The target is the manganese transport regulator from Actinomycetaceae, possibly a single domain of it.

Target sequence: MGLSASHEDYLRAIWKLGEWQEKPVTPGDLTRTLGLSPSTVSEGVQRLVSMGLVRHARYGNISLTEAGRDEAARMVRIHRLIETGLMTIFGYSWDEVHDEAEHLEHAVSATFVERLDAALGHPRHDPHGDPIPRPDGSLPEDENAVSLGSLGPGEAGVVHRVDDADSAVLKELAGIGLVPGARVSVADVKRGLGLMRVSTPQTSADISLSVADAVSVTH

Starting nanobody, numbered sequentially rather than by an antibody scheme: EVQLVESGGGVVQPGRSLRLSCAASGFIFQISVMHWVRQAPGKGLEWIGWIFNGDQTVYNPSLKSLVTISRDDSTNTLYLQMNSLRAEDTAIYYCARGGGGPLLGLIDYWGKGTLVTVSS

Backbone model:
């Protein structure tokens, strides 16, 4: 609440990128994620470094300090609670909630956030399966999950979370039933073609292995 | 194409328990918000609660200790468990889909309802 909306967007983006990629976060990652010029990103990162919220190695790596992690967790919690409320209270589709939450997240008070959490029944996960940080910044205990793309023929699982970076991908996943809580089984994997055939309660479909890697499952 | 079909209603004596079922089809049940709503004779609609995929349930505070909502995503079935039934629980019970919680205007699909009569 002492941070600008711009700074809050950077911190949440660094957190999100760290959840889905194993390689270090770079300024180029932020340029793409935030839709800003490289010079704007460089200036923003330098301000966050001067505030003690991020570390930036000169060869490109960006990471959160302990204080930066605390602030990022606060913003991620607000964002994911708002997404959950938009869908469950106001009927937004799961592919619409991200953009609306980005508009709302900088305006809400701590009181609003705590009352939203209570009204939602203290949810542990958002509509895409992402964990919602607790007020102290800790994450709820998570299940051991693997990429759907790592499963072979005859294997099955329950969808745990879905990468929400691309709303068009979310719409396609919903259309074939690859949504959190749904059972999925792998009928065939054609690695040379980059395809996987999956079955859900809705249908059977071929999906790309890159789409399959955007879906995590538990056994 | 969306269908919500309630069952399990009937005449029941006070003090007993009853479980209502709602069979859902024509939509992706797993990511849908599902509700139970009831209407007692001569009264307006009373929202009972909603359930969302995962472990999220929210109840009307006045009914929270009296009911349990659950779902089985493998059979696309929504349940309402009611315990220690009283004459005032006589109502038509509706299964519904949509957002809104107490904001019943955001519900976009309603079942036909099932009548529960608690005779004293």
């Amino acid at each position: 609440m002492g941070l600008s909306a711009s700074h809050e967007d950077y911190l949440r983006a660094i957190w999100k990128l760290g959840e889905w990629q194993e390689k270090p976060v770079t300024p180029g990652d932020l340029t793409r994620t935030l839709g800003l010029s490289p010079s704007t990103v460089s200036e923003g990162v330098q301000r966050l470094v001067s505030m003690g919220l991020v570390r930036h190695a000169r060869y490109g790596n960006i990471s959160l300090t302990e204080a930066g992690r605390d602030e990022a967790a606060r913003m991620v919690r607000i964002h994911r609670l708002i997404e959950t409320g938009l869908m469950t209270i106001f009927g937004y589709s799961w592919d619409e909630v991200h953009d609306e939450a980005e508009h709302l997240e900088h305006a809400v008070s701590a009181t609003f956030v705590e009352r939203l959490d209570a009204a939602l029944g203290h949810p542990r996960h958002d509509p895409h399966g992402d964990p919602i940080p607790r007020p102290d910044g800790s994450l709820p205990e998570d299940e051991n999950a693997v990429s759907l793309g790592s499963l072979g023929p005859g294997e099955a699982g329950v969808v745990h979370r879905v990468d929400d970076a691309d709303s068009a991908v979310l719409k396609e996943l919903a259309g074939i039933g690859l949504v959190p809580g749904a059972r999925v089984s792998v009928a065939d994997v054609k690695r040379g073609l980059g395809l996987m055939r999956v079955s859900t309660p809705q249908t059977s479909a071929d999906i790309s292995l890159s789409v399959a890697d955007a879906v995590s499952v538990t056994h | 194409e969306v269908q919500l079909v309630e069952s399990g209603g009937g005449v029941v004596q006070p003090g007993r328990s009853l479980r209502l079922s709602c069979a859902a089809s024509g939509f992706i049940f797993q990511i849908s918000v599902m509700h139970w709503v009831r209407q007692a004779p001569g009264k307006g609609l009373e929202w009972i609660g909603w359930i969302f995929n995962g472990d999220q349930t929210v109840y009307n505070p006045s009914l929270k200790s009296l009911v349990t909502i659950s779902r089985d995503d493998s059979t696309n079935t929504l349940y309402l468990q009611m315990n220690s039934l009283r004459a005032e629980d006589t109502a038509i019970y509706y299964c519904a889909r949509g957002g809104g919680g107490p904001l019943l205007g955001l519900i976009d699909y309603w079942g036909k309802g099932t009548l529960v009569t608690v005779s004293s």

All structures and changes in binding described here are computed predictions, and none has been checked by experiment.

## I28H

In the binder's CDR1, Ile28 rests against target Ala174, Val179 and Gln202. What happens with I28H?

The variant scores below the starting design, which remains the parent. His28 cannot be placed with confidence, but a polar ring plausibly suits this largely nonpolar patch less well.

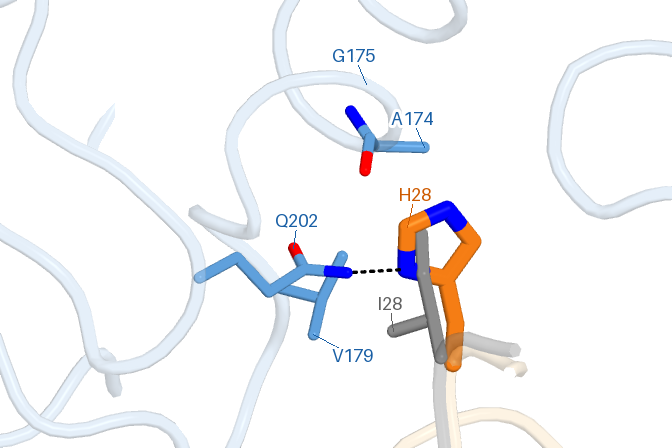
I28H, with the old side chain gray, the new one orange, and target Ala174, Val179 and Gln202 blue. In every panel, a dashed line is a polar contact in that particular model; only those that persist from model to model count as bonds in the text.

## N53I

Binder Asn53, in CDR2, makes no steady contact with the target. How does N53I fare?

It comes out far ahead in the prediction and becomes the parent. Ile53 lies against target Pro127, probably a favorable nonpolar pairing. Binder Phe52 also gains target Thr84, while binder Gln56 adds packing against target His125 and a hydrogen bond to the Arg124 backbone.

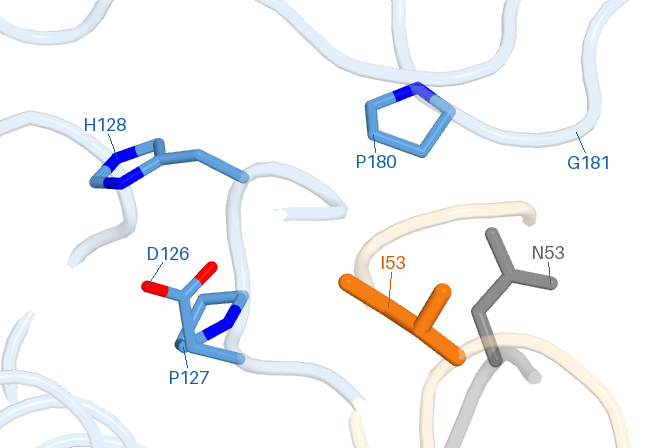
N53I beside target Asp126, Pro127 and His128.

## Q56H

Binder Gln56, in CDR2, touches target Pro123 and His125 and hydrogen-bonds to the backbone of Arg124 and His125. What does Q56H do?

It scores below the parent. His56 bonds to the target's Leu120 backbone and touches Gly121 and Pro123, while binder Val58 loses target Leu120. The new contacts apparently do not repay those lost.

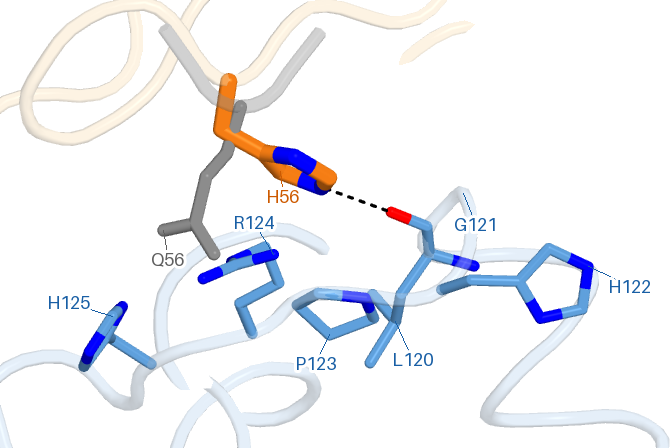
Q56H with target residues Leu120 through His125.

## Q56N

What if Q56N shortens the same glutamine, which reaches target Pro123, Arg124 and His125?

The prediction is about level, and the parent keeps Gln56. Asn56 retains only the contact with target Pro123, suggesting that glutamine's hydrogen bonds bring little net benefit here.

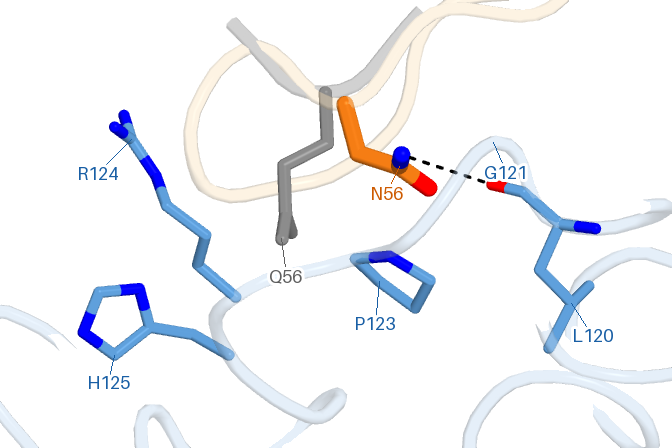
Q56N near target Pro123, Arg124 and His125.

## V33A

Binder Val33, in CDR1, sits against target Thr88. Where does V33A land?

Far behind the parent in the prediction. The position of Ala33 is uncertain, though losing two methyl groups probably removes close packing against the threonine.

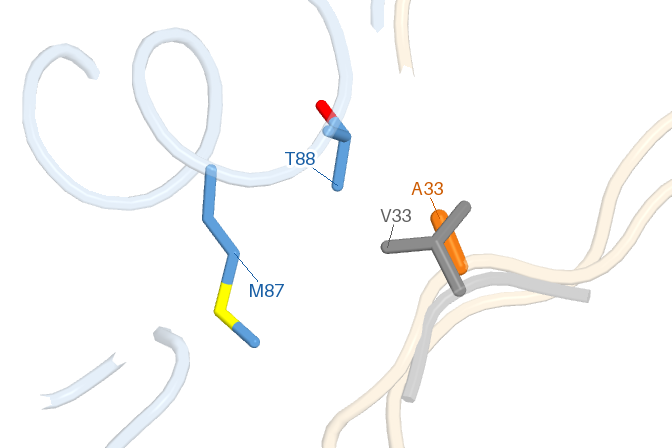
V33A beside target Met87 and Thr88.

## G54F

Binder Gly54, in CDR2, has no consistent partner on the target. What follows from G54F?

The variant scores above the parent and replaces it. Phe54 meets target His125, Gly129, His160 and Pro180, so its broad ring likely covers surface that glycine leaves open.

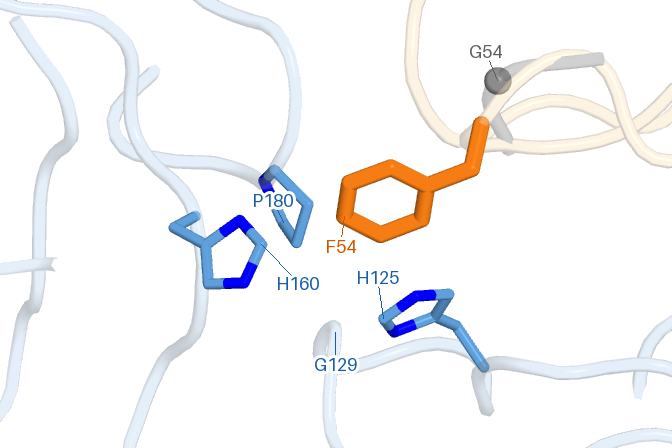
G54F with target His125, Gly129, His160 and Pro180.

## G100L

In the binder's CDR3, Gly100 forms backbone-to-backbone hydrogen bonds with target Thr88 and Ile89. How does G100L compare?

It comes out far behind in the prediction. The bonds disappear, and Leu100 only grazes target Gly91. A bulky side chain may keep the two backbones from approaching each other.

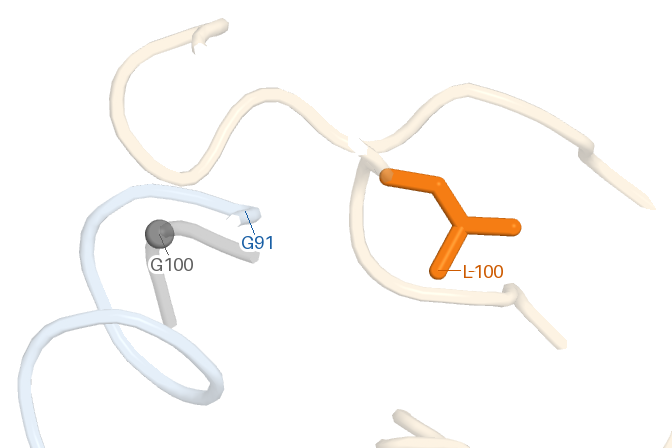
G100L near target Gly91, with the old binder laid onto the new pose.

## F52Y

Binder Phe52, in CDR2, nestles among target Thr84, Met87, Thr88 and Pro127. What comes of adding a hydroxyl with F52Y?

The substitution scores below the parent. Tyr52 keeps both threonines and bonds to the target's Leu120 backbone, but loses Met87 and Pro127; binder Ile53 gains target Pro180. Satisfying the hydroxyl may draw the ring away from its nonpolar partners.

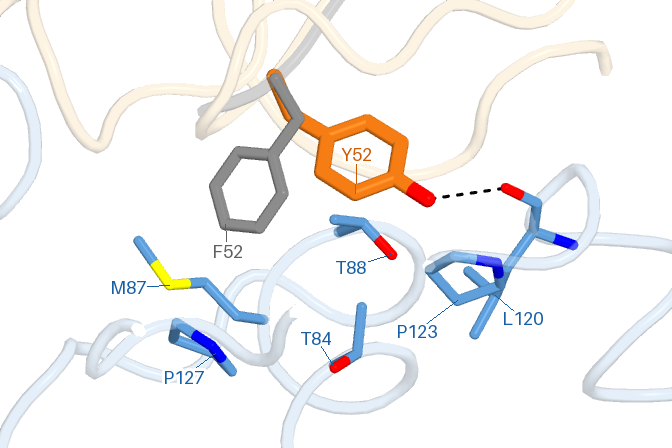
F52Y among target Thr84, Met87, Thr88, Leu120 and Pro127.

## F54V

Binder Phe54 covers target His125, Gly129, His160 and Pro180. What is the effect of F54V?

The prediction puts it far behind. Val54 holds no steady contact, and although binder Ile53 gains target Pro180, binder Gln56 loses its bond to target Arg124 and its packing against His125. Valine is nonpolar but seems too short for this surface.

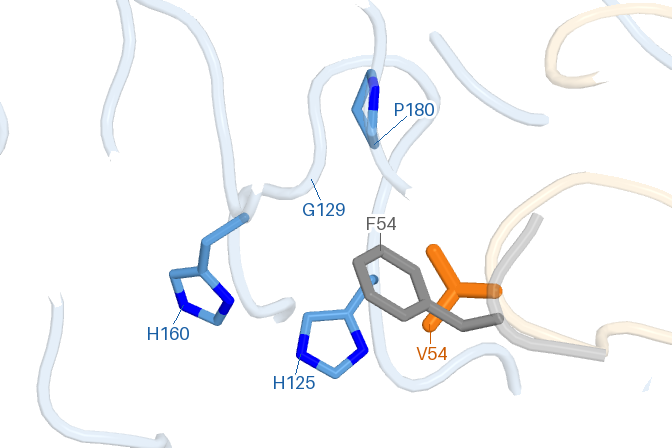
F54V with target His125, Gly129, His160 and Pro180.

## Q56N alongside Phe54

Binder Gln56 still engages target Pro123, Arg124 and His125. How does Q56N fare in a parent carrying Phe54?

It comes out ahead in the prediction and is carried forward. Asn56 touches target Pro123 and hydrogen-bonds to the Leu120 backbone, while binder Gln30 gains target Gly181. Only Phe54 distinguishes this from the earlier Q56N variant, so the ring may position the loop to suit a shorter amide.

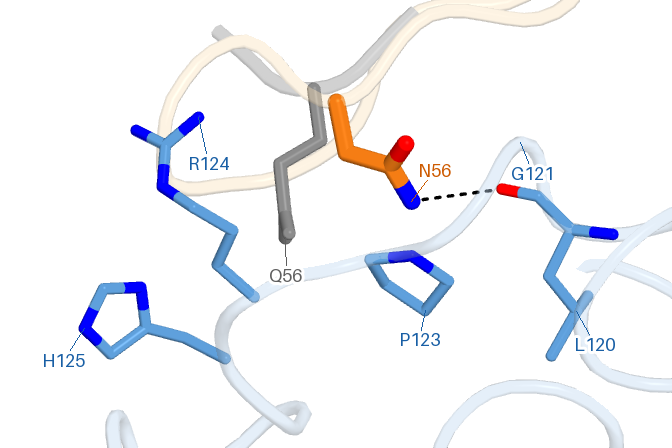
Q56N near target Leu120, Pro123, Arg124 and His125.

## V58L

Binder Val58, in CDR2, leans on target Leu120. What does the extra carbon of V58L do?

This variant scores below the parent. Leu58 loses that contact and merely brushes target Ala119 and Gly121, suggesting that valine's compact shape fits better.

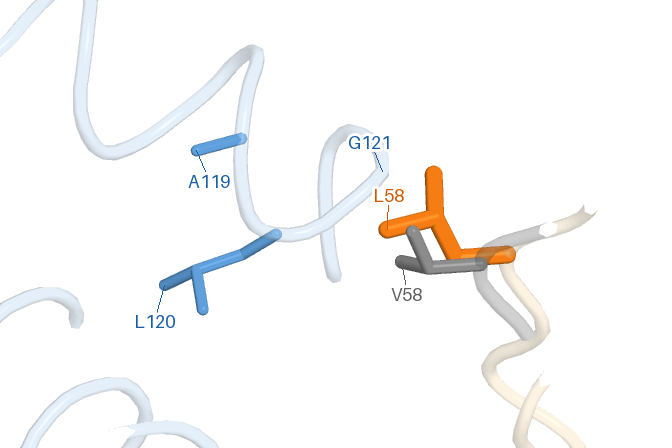
V58L beside target Ala119, Leu120 and Gly121.

## V33S

What if V33S puts a small polar residue where binder Val33 meets target Thr88?

It scores far below the parent, with Ser33 hardly reaching the threonine. Binder Ile31 and Ile53 gain target Met87 and Pro180, respectively, while binder Gln30 and Phe54 lose target Ala182 and His160. As with alanine, the likely cost is valine's missing bulk.

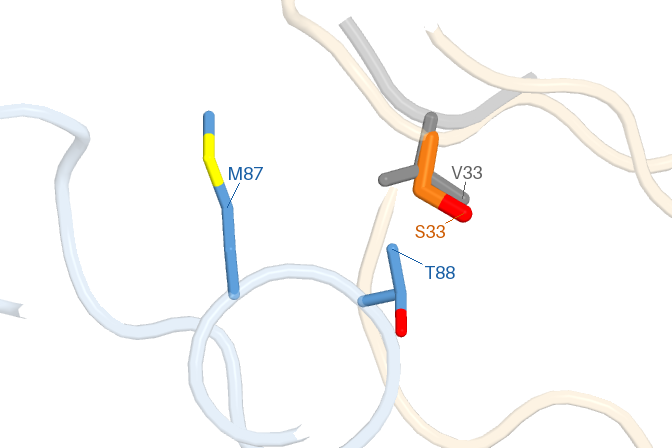
V33S beside target Met87 and Thr88.

## F54E

Binder Phe54 now contacts target His125, Gly129 and His160. What happens when F54E introduces a negative charge?

The variant falls behind in the prediction. Glu54 touches and hydrogen-bonds to target His125 but misses the other two. That polar contact seems to replace only part of what the ring provides.

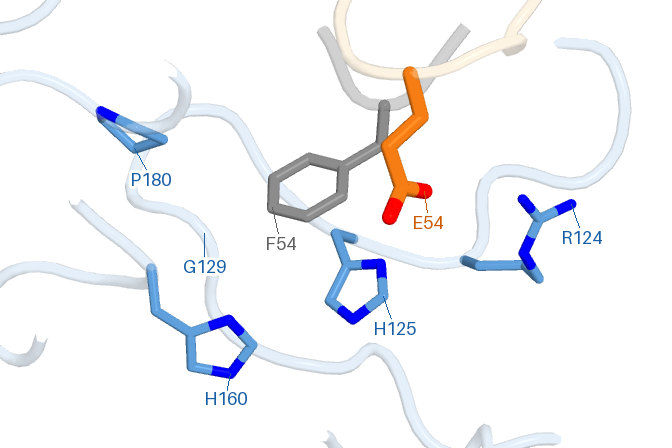
F54E with target His125, Gly129 and His160.

## N56F

Binder Asn56 bonds to the target's Leu120 backbone and touches Pro123. Where does N56F come out?

Far below the parent's predicted standing. Phe56 spreads across target Leu120, Gly121, His122 and Pro123 without the hydrogen bond. Binder Gln30, Phe52 and Val58 lose target Gly181, Thr84 and Leu120, respectively. Like histidine here, the ring may unsettle other contacts while making its own.

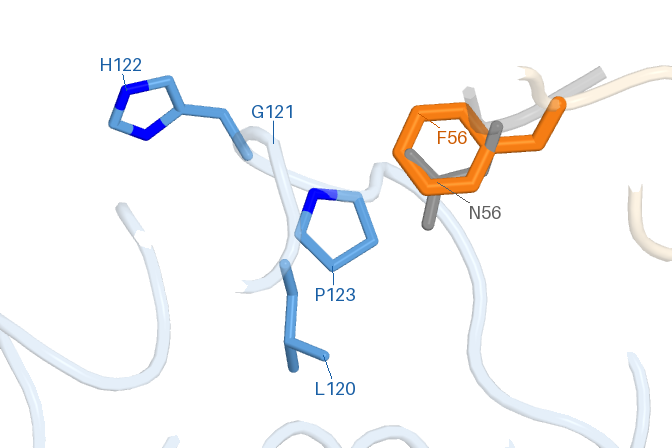
N56F with target residues Leu120 through Pro123.

## W50M

Binder Trp50, in CDR2, spans target Thr88 and Leu120. How does W50M perform?

It comes out far behind in the prediction. Met50 only skims target Thr88, probably lacking the breadth to bridge both residues. Binder Ile53 gains target Pro180, but binder Phe52 loses target Met87, and binder Gln30 loses target Gly181 and Ala182.

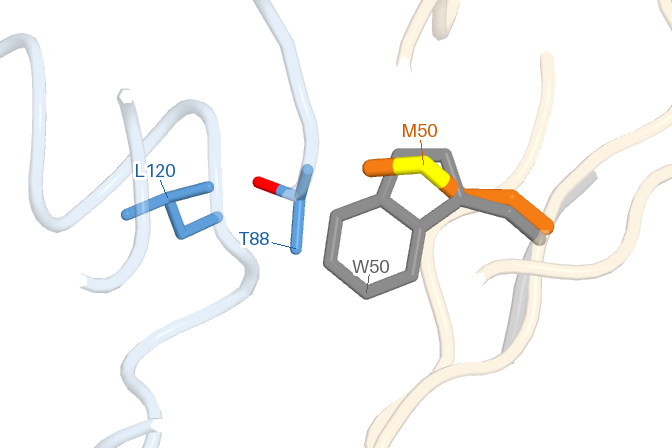
W50M beside target Thr88 and Leu120.

## N56R

What if N56R places a long, positive side chain where binder Asn56 meets target Pro123 and the Leu120 backbone?

The variant scores far below the parent. Arg56 has no reliable modelled position, so the contacts do not explain the result.

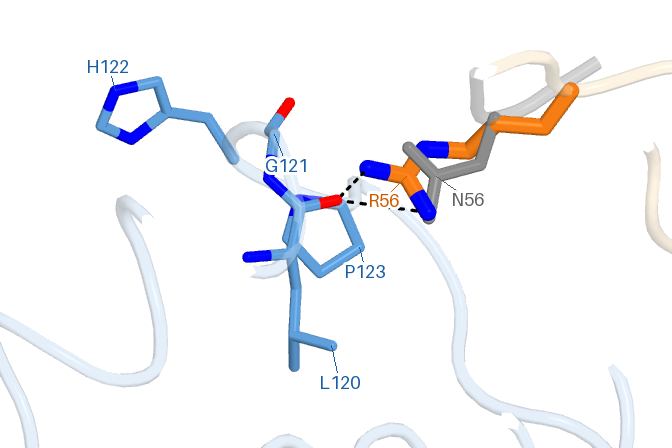
N56R with target residues Leu120 through Pro123.

## What does this target want from a binder?

The best design carries N53I, G54F and Q56N. It comes out far ahead of the start in the prediction, with a confidently modelled interface.

Its sequence: EVQLVESGGGVVQPGRSLRLSCAASGFIFQISVMHWVRQAPGKGLEWIGWIFIFDNTVYNPSLKSLVTISRDDSTNTLYLQMNSLRAEDTAIYYCARGGGGPLLGLIDYWGKGTLVTVSS

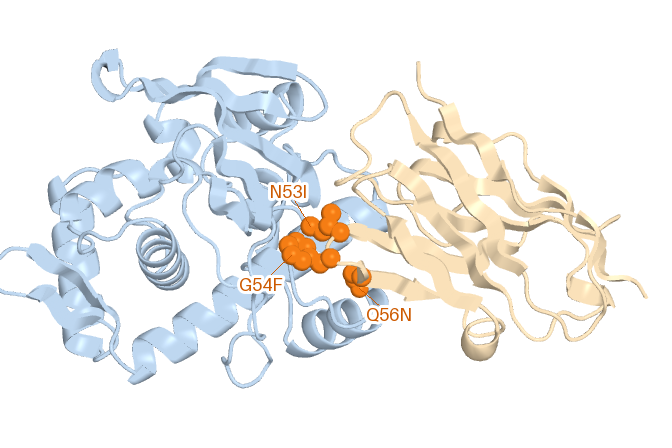
The final complex, with the target pale blue, the binder pale orange, and side chains that differ from the start as orange spheres.

The predictions favor a largely nonpolar binder face. Binder Val33, Trp50 and Phe52 gather around Thr88 on a target helix, while binder Gly100 bonds to that helix's backbone. In CDR2, they favor isoleucine at 53 against target Pro127, a broad ring at 54 over target His125, Gly129 and His160, and compact valine at 58 against target Leu120. With that ring present, a short amide at 56 suits the target's Leu120 backbone. In CDR1, Ile28 and Ile31 cover target Val179, although position 31 is never varied.

The predictions disfavor shrinking binder positions 33, 50 or 54, placing histidine at 28, adding a hydroxyl at 52, introducing leucine at 58 or 100, and putting a ring or arginine at 56. A new hydrogen bond or a wider local contact is no assurance of better predicted binding when existing packing is lost with it.